Client: Which surface of the target does this binder cover?

Consultant: A mostly helical face of a DUF2695 domain-containing protein from Chitinophagaceae. Aspartates and glutamates lie beside a nonpolar patch of leucine, alanine and cysteine, with a loop at one edge. The structures and binding effects we discuss are all model predictions, not experimental findings.

Client: Here is the target: MPSKAEKERRKQLLAPLLQQAAETFEKGLPMPRERFHQLFDYLDEVLGIHGCDHSPGLTLSYLHAAGVEYPDAILIWLQEHGGHCDCEILANVEDLFE

And here is the starting minibinder, of 91 residues: QSLREAIQRLTLRLRDARSKLSKRDVPKVGPYFHEMREARREKDYERFLRTAERLIPAIKELDPGVDEAALRRLFRRAEARVEEYLRALRQ

A model of the two together, with the target as the first chain:
Amino acid sequence: MPSKAEKERRKQLLAPLLQQAAETFEKGLPMPRERFHQLFDYLDEVLGIHGCDHSPGLTLSYLHAAGVEYPDAILIWLQEHGGHCDCEILANVEDLFE
Amino acid sequence: QSLREAIQRLTLRLRDARSKLSKRDVPKVGPYFHEMREARREKDYERFLRTAERLIPAIKELDPGVDEAALRRLFRRAEARVEEYLRALRQ
Repeated sequence: MPSKAEKERRKQLLAPLLQQAAETFEKGLPMPRERFHQLFDYLDEVLGIHGCDHSPGLTLSYLHAAGVEYPDAILIWLQEHGGHCDCEILANVEDLFE
Repeated sequence: QSLREAIQRLTLRLRDARSKLSKRDVPKVGPYFHEMREARREKDYERFLRTAERLIPAIKELDPGVDEAALRRLFRRAEARVEEYLRALRQ
């Protein structure tokens, strides 16, 4: 088990990299962070009613209803981040916004 | 395996099990998933685990063919990571 000093040194070396990654993620968002939170709240509600058919169909319905200009670009972004269906979007992609 | 990864794997496997339920049965477990999501957002991992532990037999009752052993293995892994997390917070 590494010593306390070794754990602290490893933490200090990683912190700038983690901060840079977080900043890159934020700058690359294809729509506002608040819109993503609204999407996740919607999915939580409707998946609890309808379940998932292993497609991003509920996400697409939300994007159209919300008037998102380029919904296909949002879907591509979601796929690149582990969200290939509505269930994965809520389980995997929302986690990136914490 | 980190805490985050363990929570994600358990959640995804439980959601997959829900997707195999009939449309009539899906809403019967919906409240468990909502509570787990709220607990996760609040970082209340003990509430998350308590809810998941109750969800597993609820799914089994609705779908006797579910791989309960796989769900419980993922649950125990998440439980171990949560205990580690809670121990670190007390230091």

How do they meet?

Consultant: On binder helix 1, Leu12 and Arg15 cover the patch around target Cys87, Leu90 and Ala91, while Arg4 and Gln8 reach target Asp95. On helix 2, Arg37, Arg40 and Arg41 form salt bridges to the target's acids. This design begins as the current lead, and substitutions are always made in whichever binder holds that place.

Client: What happens with R18W and R37L together?

Consultant: The design is less likely to bind, by the model. Binder Arg18 originally rests on target Leu47, while Arg37 lies against target Phe40 and Leu90 and pairs with Asp41, Asp44 and Glu94. The variant has no reliable pose. Leucine cannot form those salt bridges, a plausible cost, though the two substitutions cannot be judged separately.

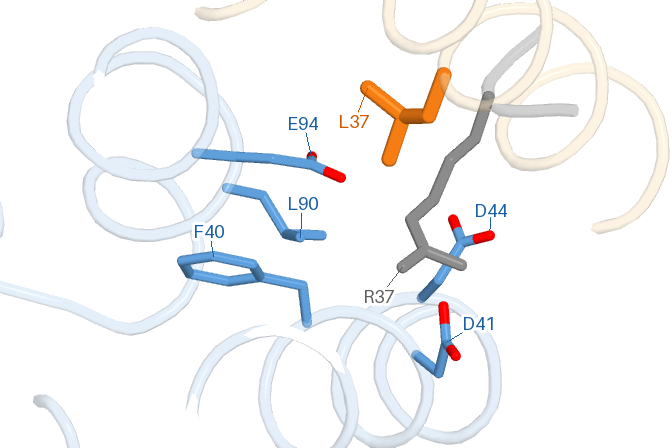
R37L near target Phe40, Asp41, Asp44, Leu90 and Glu94, with the old side chain gray, the new one orange and target residues blue. Here and below, any dashes link polar atoms that lie close in one sampled model; some don't hold up in repeat predictions, and the text doesn't count them.

Client: And T11W with V26L?

Consultant: Predicted binding is weaker. Thr11 on binder helix 1 only grazes target Ala91, and Val26 on helix 2 skims the target from Leu47 to Gly51. Both replacements are larger, so crowding is possible, but the model cannot place the variant firmly enough to tell.

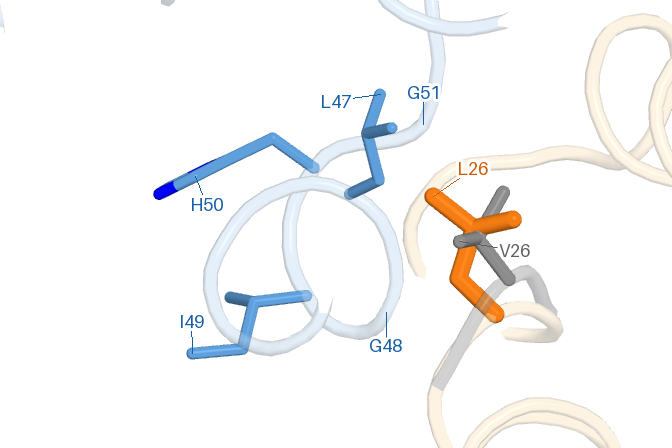
V26L overlaid on the earlier pose, beside target Leu47 to Gly51.

Client: What about V26I alone?

Consultant: It is predicted to diminish binding. Isoleucine adds just one carbon where binder Val26 faces the end of a target helix, yet the binder's placement becomes uncertain. Valine's faint contacts do not explain that sensitivity.

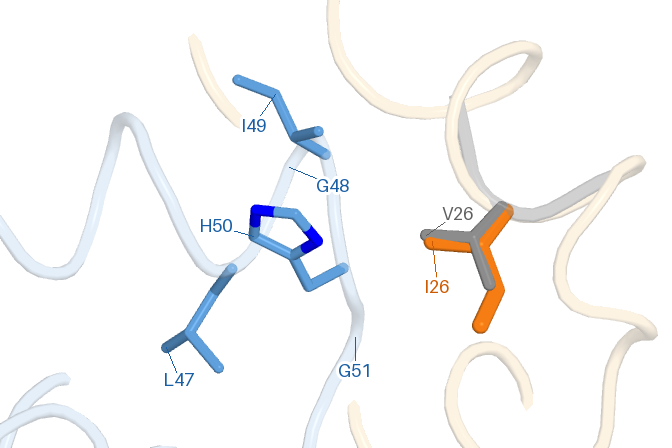
V26I superimposed on the earlier pose, near target Leu47 to Gly51.

Client: And a smaller side chain there, V26A?

Consultant: This is predicted to destabilize the complex, and no dependable pose emerges. Alanine has less reach toward the target stretch that valine brushes. Since both shrinking and enlarging it fare worse here, a simple size trend does not fit, and the current lead keeps Val26.

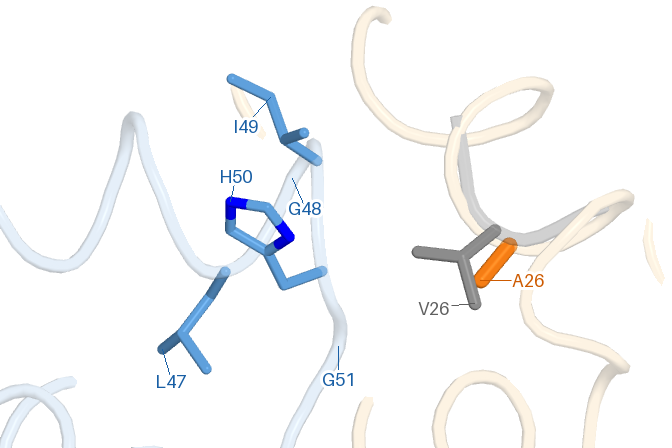
V26A laid onto the earlier pose, facing target Leu47 to Gly51.

Client: How does T11F fare?

Consultant: Predicted binding is about the same. The binder shifts, and its Phe11 grazes target Asp44 where threonine grazed Ala91. Binder Arg18 gains a salt bridge to target Asp44, but binder Gln8 and His34 lose their hydrogen bonds to target Asp95 and Asp44. The exchanges may cancel, and the substitution is not kept.

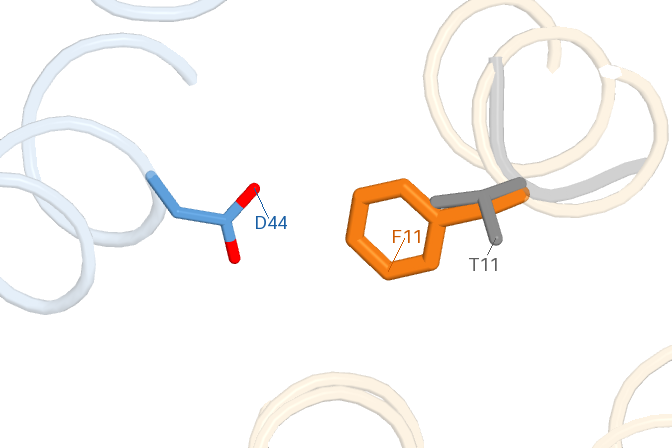
T11F near target Asp44, with the old binder laid onto the new pose.

Client: What do G30Q and F33I do on helix 2?

Consultant: They leave predicted binding essentially unchanged. Binder Gly30 hardly reaches target Gly48, whereas glutamine's amide hydrogen-bonds to target Asp44; binder position 33 stays marginal. The pose moves, giving binder Arg15 salt bridges to target Asp44 and Glu94 but costing its packing on Cys87, and binder His34 loses its hydrogen bond. Neither substitution carries forward.

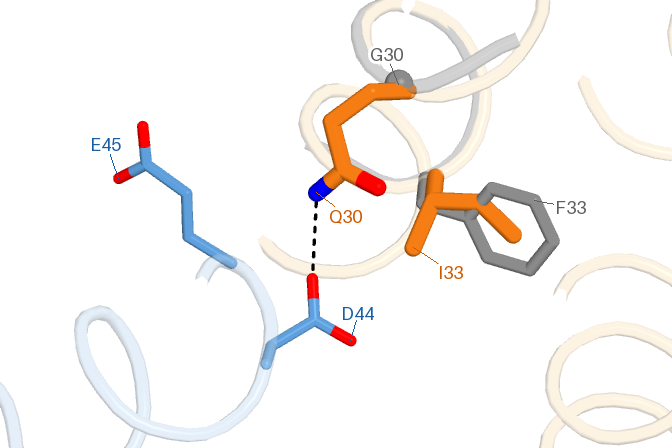
G30Q and F33I near target Asp44 and Glu45, with the old binder overlaid on the new pose.

Client: What about R4H, near the start of helix 1?

Consultant: By the model, this design is less likely to bind. Binder Arg4 holds target Asp95 through packing, a salt bridge and a backbone hydrogen bond. Histidine is shorter and mostly uncharged, so it probably cannot do the same, although its contacts cannot be assigned reliably.

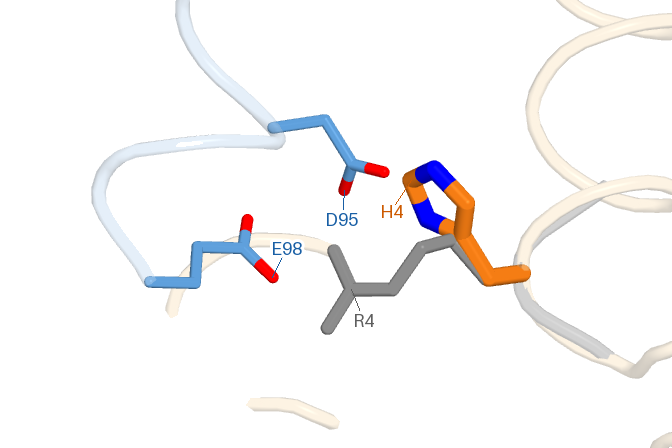
R4H superimposed on the earlier pose, near target Asp95 and Glu98.

Client: And the charge reversal R40E?

Consultant: Predicted binding is weaker. Arg40 on binder helix 2 pairs with target Asp95, and the variant finds no convincing placement. Glutamate would bring negative charge toward an acidic surface, likely turning attraction into repulsion.

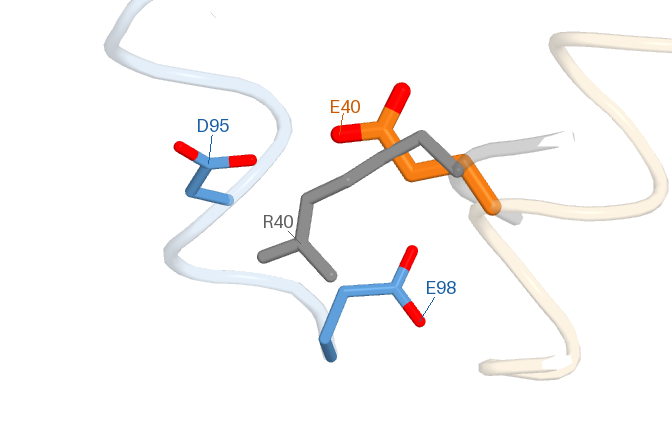
R40E beside target Asp95 and Glu98.

Client: Suppose L12V is combined with R40A?

Consultant: The pair is predicted to destabilize the complex. Binder Leu12 nestles against target Glu88 and Ala91, and the shorter valine may fall short of them, while alanine cannot pair with target Asp95. With an uncertain pose and two substitutions, neither can be singled out. The starting design remains the current lead.

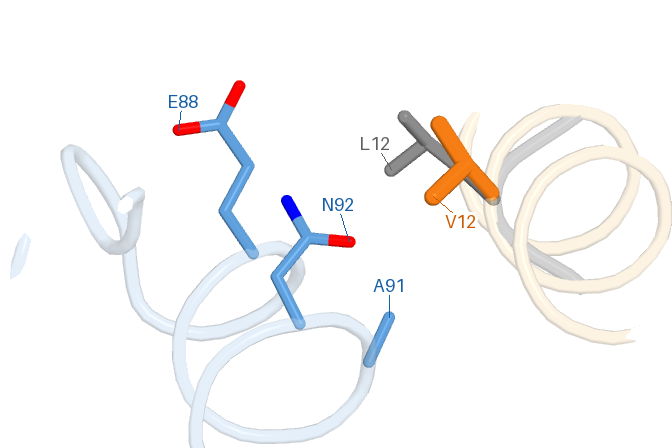
L12V overlaid on the earlier pose, near target Glu88, Ala91 and Asn92.

Client: What does R15Y do?

Consultant: It is predicted to boost binding greatly. Arg15 on binder helix 1 lies against target Cys87 and Leu90 without a salt bridge; tyrosine lies against Cys87 and Ala91. An aromatic ring probably suits this nonpolar patch better than an unpaired charge does. Binder Lys43 also gains a salt bridge to target Glu98. This design becomes the current lead.

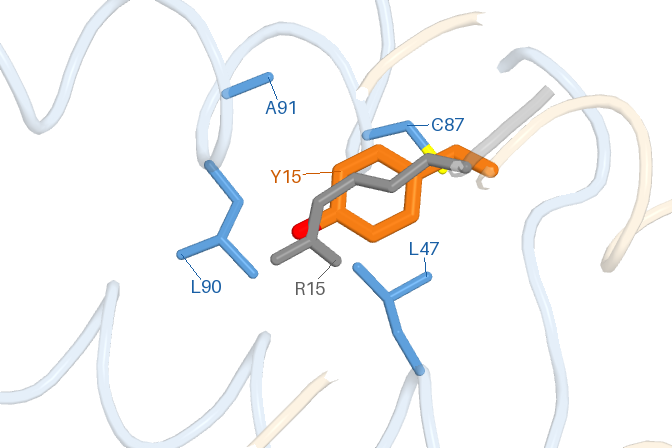
R15Y among target Leu47, Cys87, Leu90 and Ala91.

Client: From there, what about Y15M with R40M?

Consultant: The design is about as likely to bind, by the model. Binder Met15 keeps the contact with target Cys87 but not Ala91, and Met40 gives up arginine's bonds to target Asp95 and the Ala91 backbone. This suggests that another uncharged, hydrophobic side chain can serve at position 15, and that Arg40 is dispensable in this setting. The current lead stays.

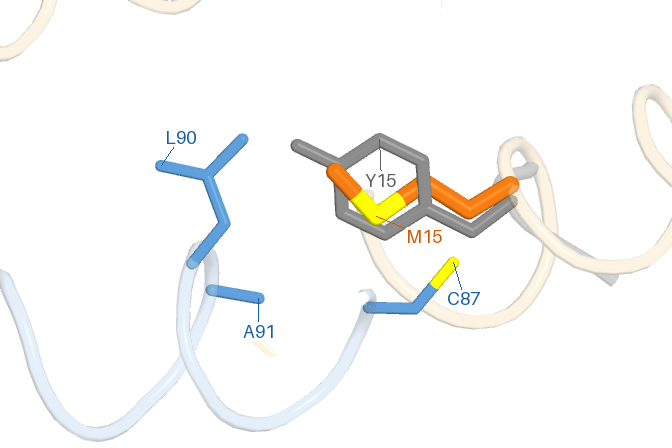
Y15M beside target Cys87, Leu90 and Ala91.

Client: And F33L?

Consultant: Predicted binding is stronger, so Leu33 joins Tyr15 in the current lead. Both phenylalanine and leucine merely brush target Asp44, so direct contacts do not explain it. Elsewhere, binder Leu12 gains packing on target Cys87 and binder Tyr15 on target Leu90, while binder Ser19 moves its hydrogen bond from target His54 to the Cys52 backbone. The effect may be indirect, through how the helices settle.

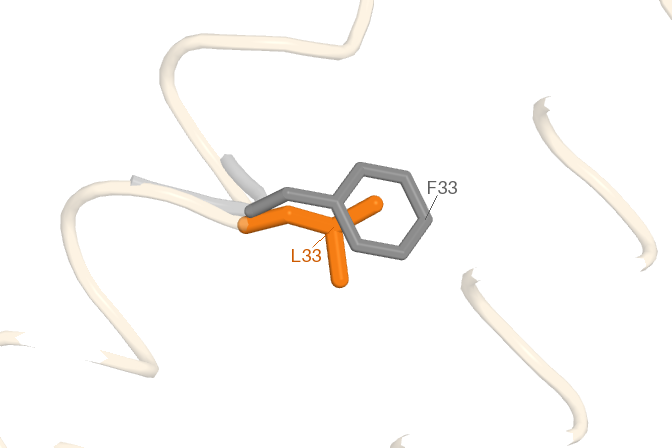
F33L, with no target residue close enough to be drawn.

Client: What comes of R18Q together with V26I?

Consultant: They are predicted to stabilize the complex, and both enter the current lead. Where binder Arg18 leaned on target Leu47, glutamine hydrogen-bonds to that residue's backbone. Binder Ile26 touches target His50, where valine by now touched both Ile49 and His50. Binder Tyr15 also trades target Leu90 and Ala91 for Leu47. V26I alone weakened predicted binding earlier, which makes glutamine a tempting explanation, but the background has changed too, so the credit belongs to the pair.

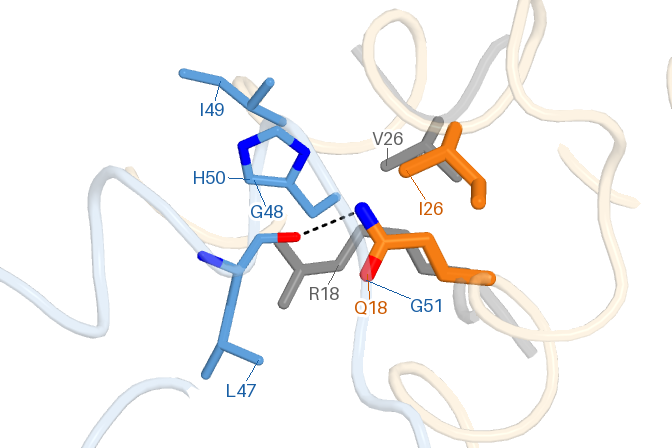
R18Q and V26I along target Leu47 to Gly51.

Client: How about R41K on helix 2?

Consultant: There is little change in predicted binding. Binder Arg41 pairs with target Asp41, whereas lysine pairs with target Glu94. With several acids nearby, either positive side chain appears able to find a partner. The current lead keeps arginine.

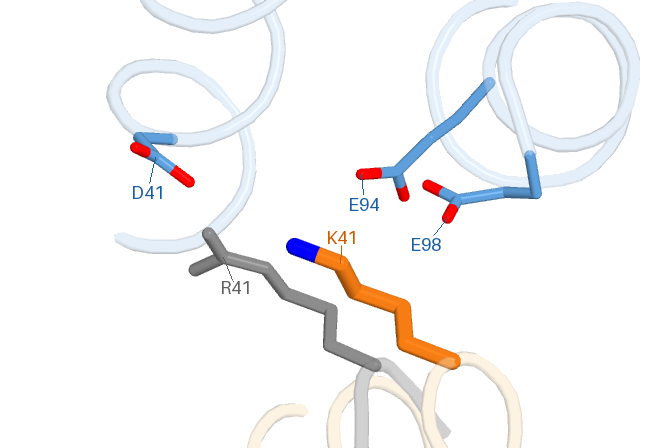
R41K near target Asp41, Glu94 and Glu98.

Client: And Q8R on helix 1?

Consultant: Predicted binding stays level. Binder Gln8 sits against target Asn92 and hydrogen-bonds to Asp95; arginine keeps Asn92, adds Ala91 and forms a salt bridge with Asp95. Exposed charges are already well solvated by water, which may be why extra pairing brings no clear gain. Gln8 is retained.

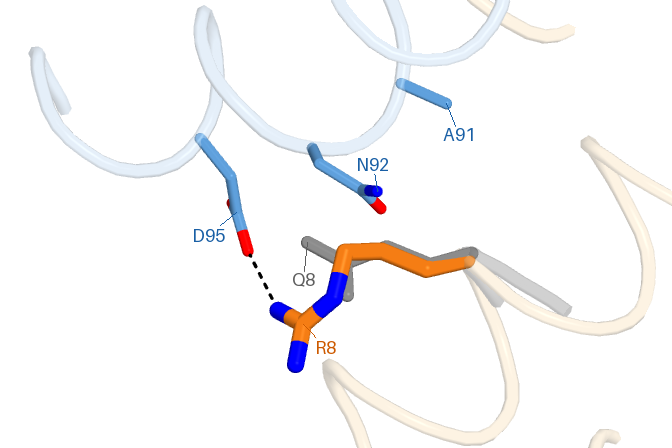
Q8R beside target Ala91, Asn92 and Asp95.

Client: What happens with L33Y?

Consultant: The model finds it about equally likely to bind. Tyrosine, like leucine, scarcely reaches target Asp44. Binder Thr11 gains packing on target Ala91, while binder Gln18 loses its bond to target Leu47. Since a large ring is tolerated, smaller size alone seems not to explain leucine's earlier advantage. Leu33 stays.

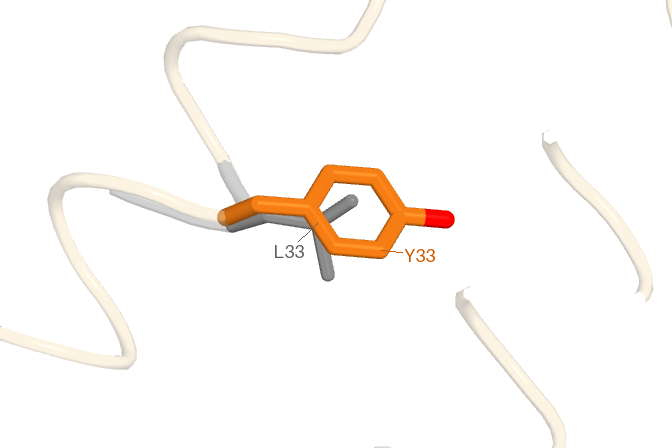
L33Y, with no target residue near enough to appear.

Client: And K43E, in the loop after helix 2?

Consultant: Predicted binding hardly moves. Binder Lys43 pairs with target Glu98, and glutamate makes no lasting contact. Binder Arg40 and Arg41 both gain salt bridges to target Glu94, which may compensate, or the loop contact may simply matter little. The substitution is not adopted.

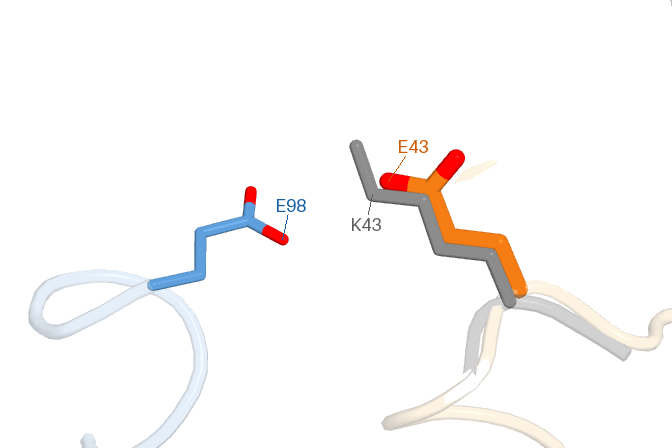
K43E near target Glu98.

Client: What does R37E do?

Consultant: It is predicted to diminish binding sharply. Arg37 on binder helix 2 bridges target Asp41, Asp44 and Glu94 while resting on Leu90. The variant cannot be placed with confidence. Glutamate would remove those salt bridges and put a negative charge amid the acids, a likely reason for so large a loss. Arg37 remains.

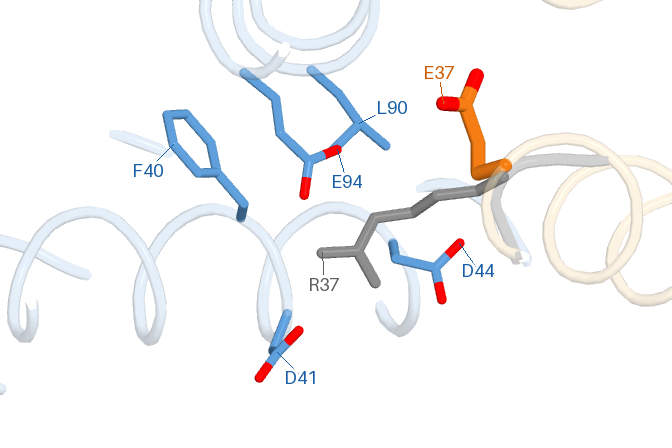
R37E overlaid on the earlier pose, among target Phe40, Asp41, Asp44, Leu90 and Glu94.

Client: And S19A with R40K?

Consultant: Predicted binding is much the same. Ser19 on binder helix 1 now only skims the target loop at Cys52 and His54, so alanine has little to lose. Binder Lys40 reproduces arginine's salt bridge to target Asp95 and its hydrogen bond to the Ala91 backbone. Neither substitution is kept.

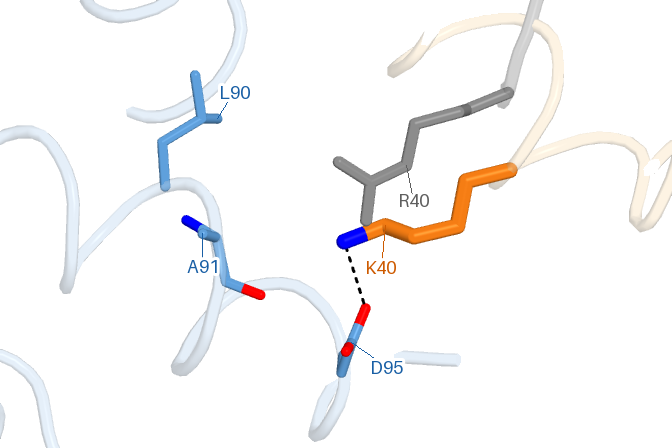
R40K beside target Leu90, Ala91 and Asp95.

Client: Which design is best overall?

Consultant: The one carrying R15Y, R18Q, V26I and F33L. Its predicted binding is far stronger than the starting design's, and its interface is modelled with confidence. Its sequence is: QSLREAIQRLTLRLYDAQSKLSKRDIPKVGPYLHEMREARREKDYERFLRTAERLIPAIKELDPGVDEAALRRLFRRAEARVEEYLRALRQ

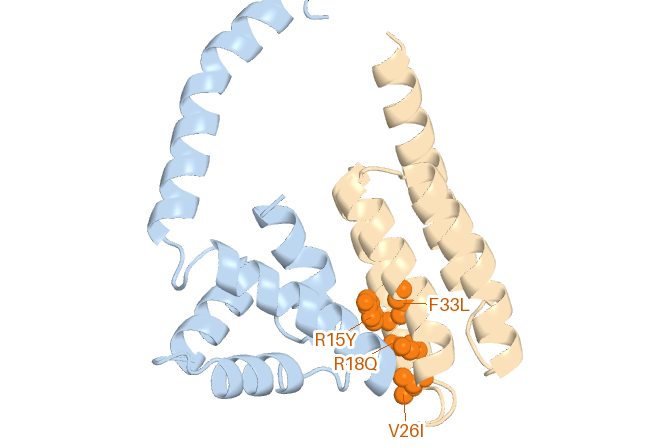
The whole final complex, with the target pale blue, the binder pale orange and side chains that differ from the start as orange spheres.

Client: So what does this target want from a binder?

Consultant: The predictions favor hydrophobic cover for its nonpolar patch and positive charge facing its acids. On binder helix 1, that means Leu12 and an uncharged, hydrophobic residue such as tyrosine at position 15, over target Cys87, with Arg4 and Gln8 near target Asp95. On helix 2, it means above all Arg37 among target Asp41, Asp44 and Glu94, with binder His34 alongside. Binder positions 40 and 41 appear to accept lysine as well as arginine. Gln18 and Ile26 are favored as a pair beside target Leu47 and His50, and Leu33 seems to help indirectly.

The predictions argue against glutamate at binder positions 37 and 40, histidine at 4, and assuming that a small change at 26 is harmless. Charge appears to matter by location: reversing it at binder position 43 or adding it at 8 makes little predicted difference, whereas reversing it at 37 is very costly.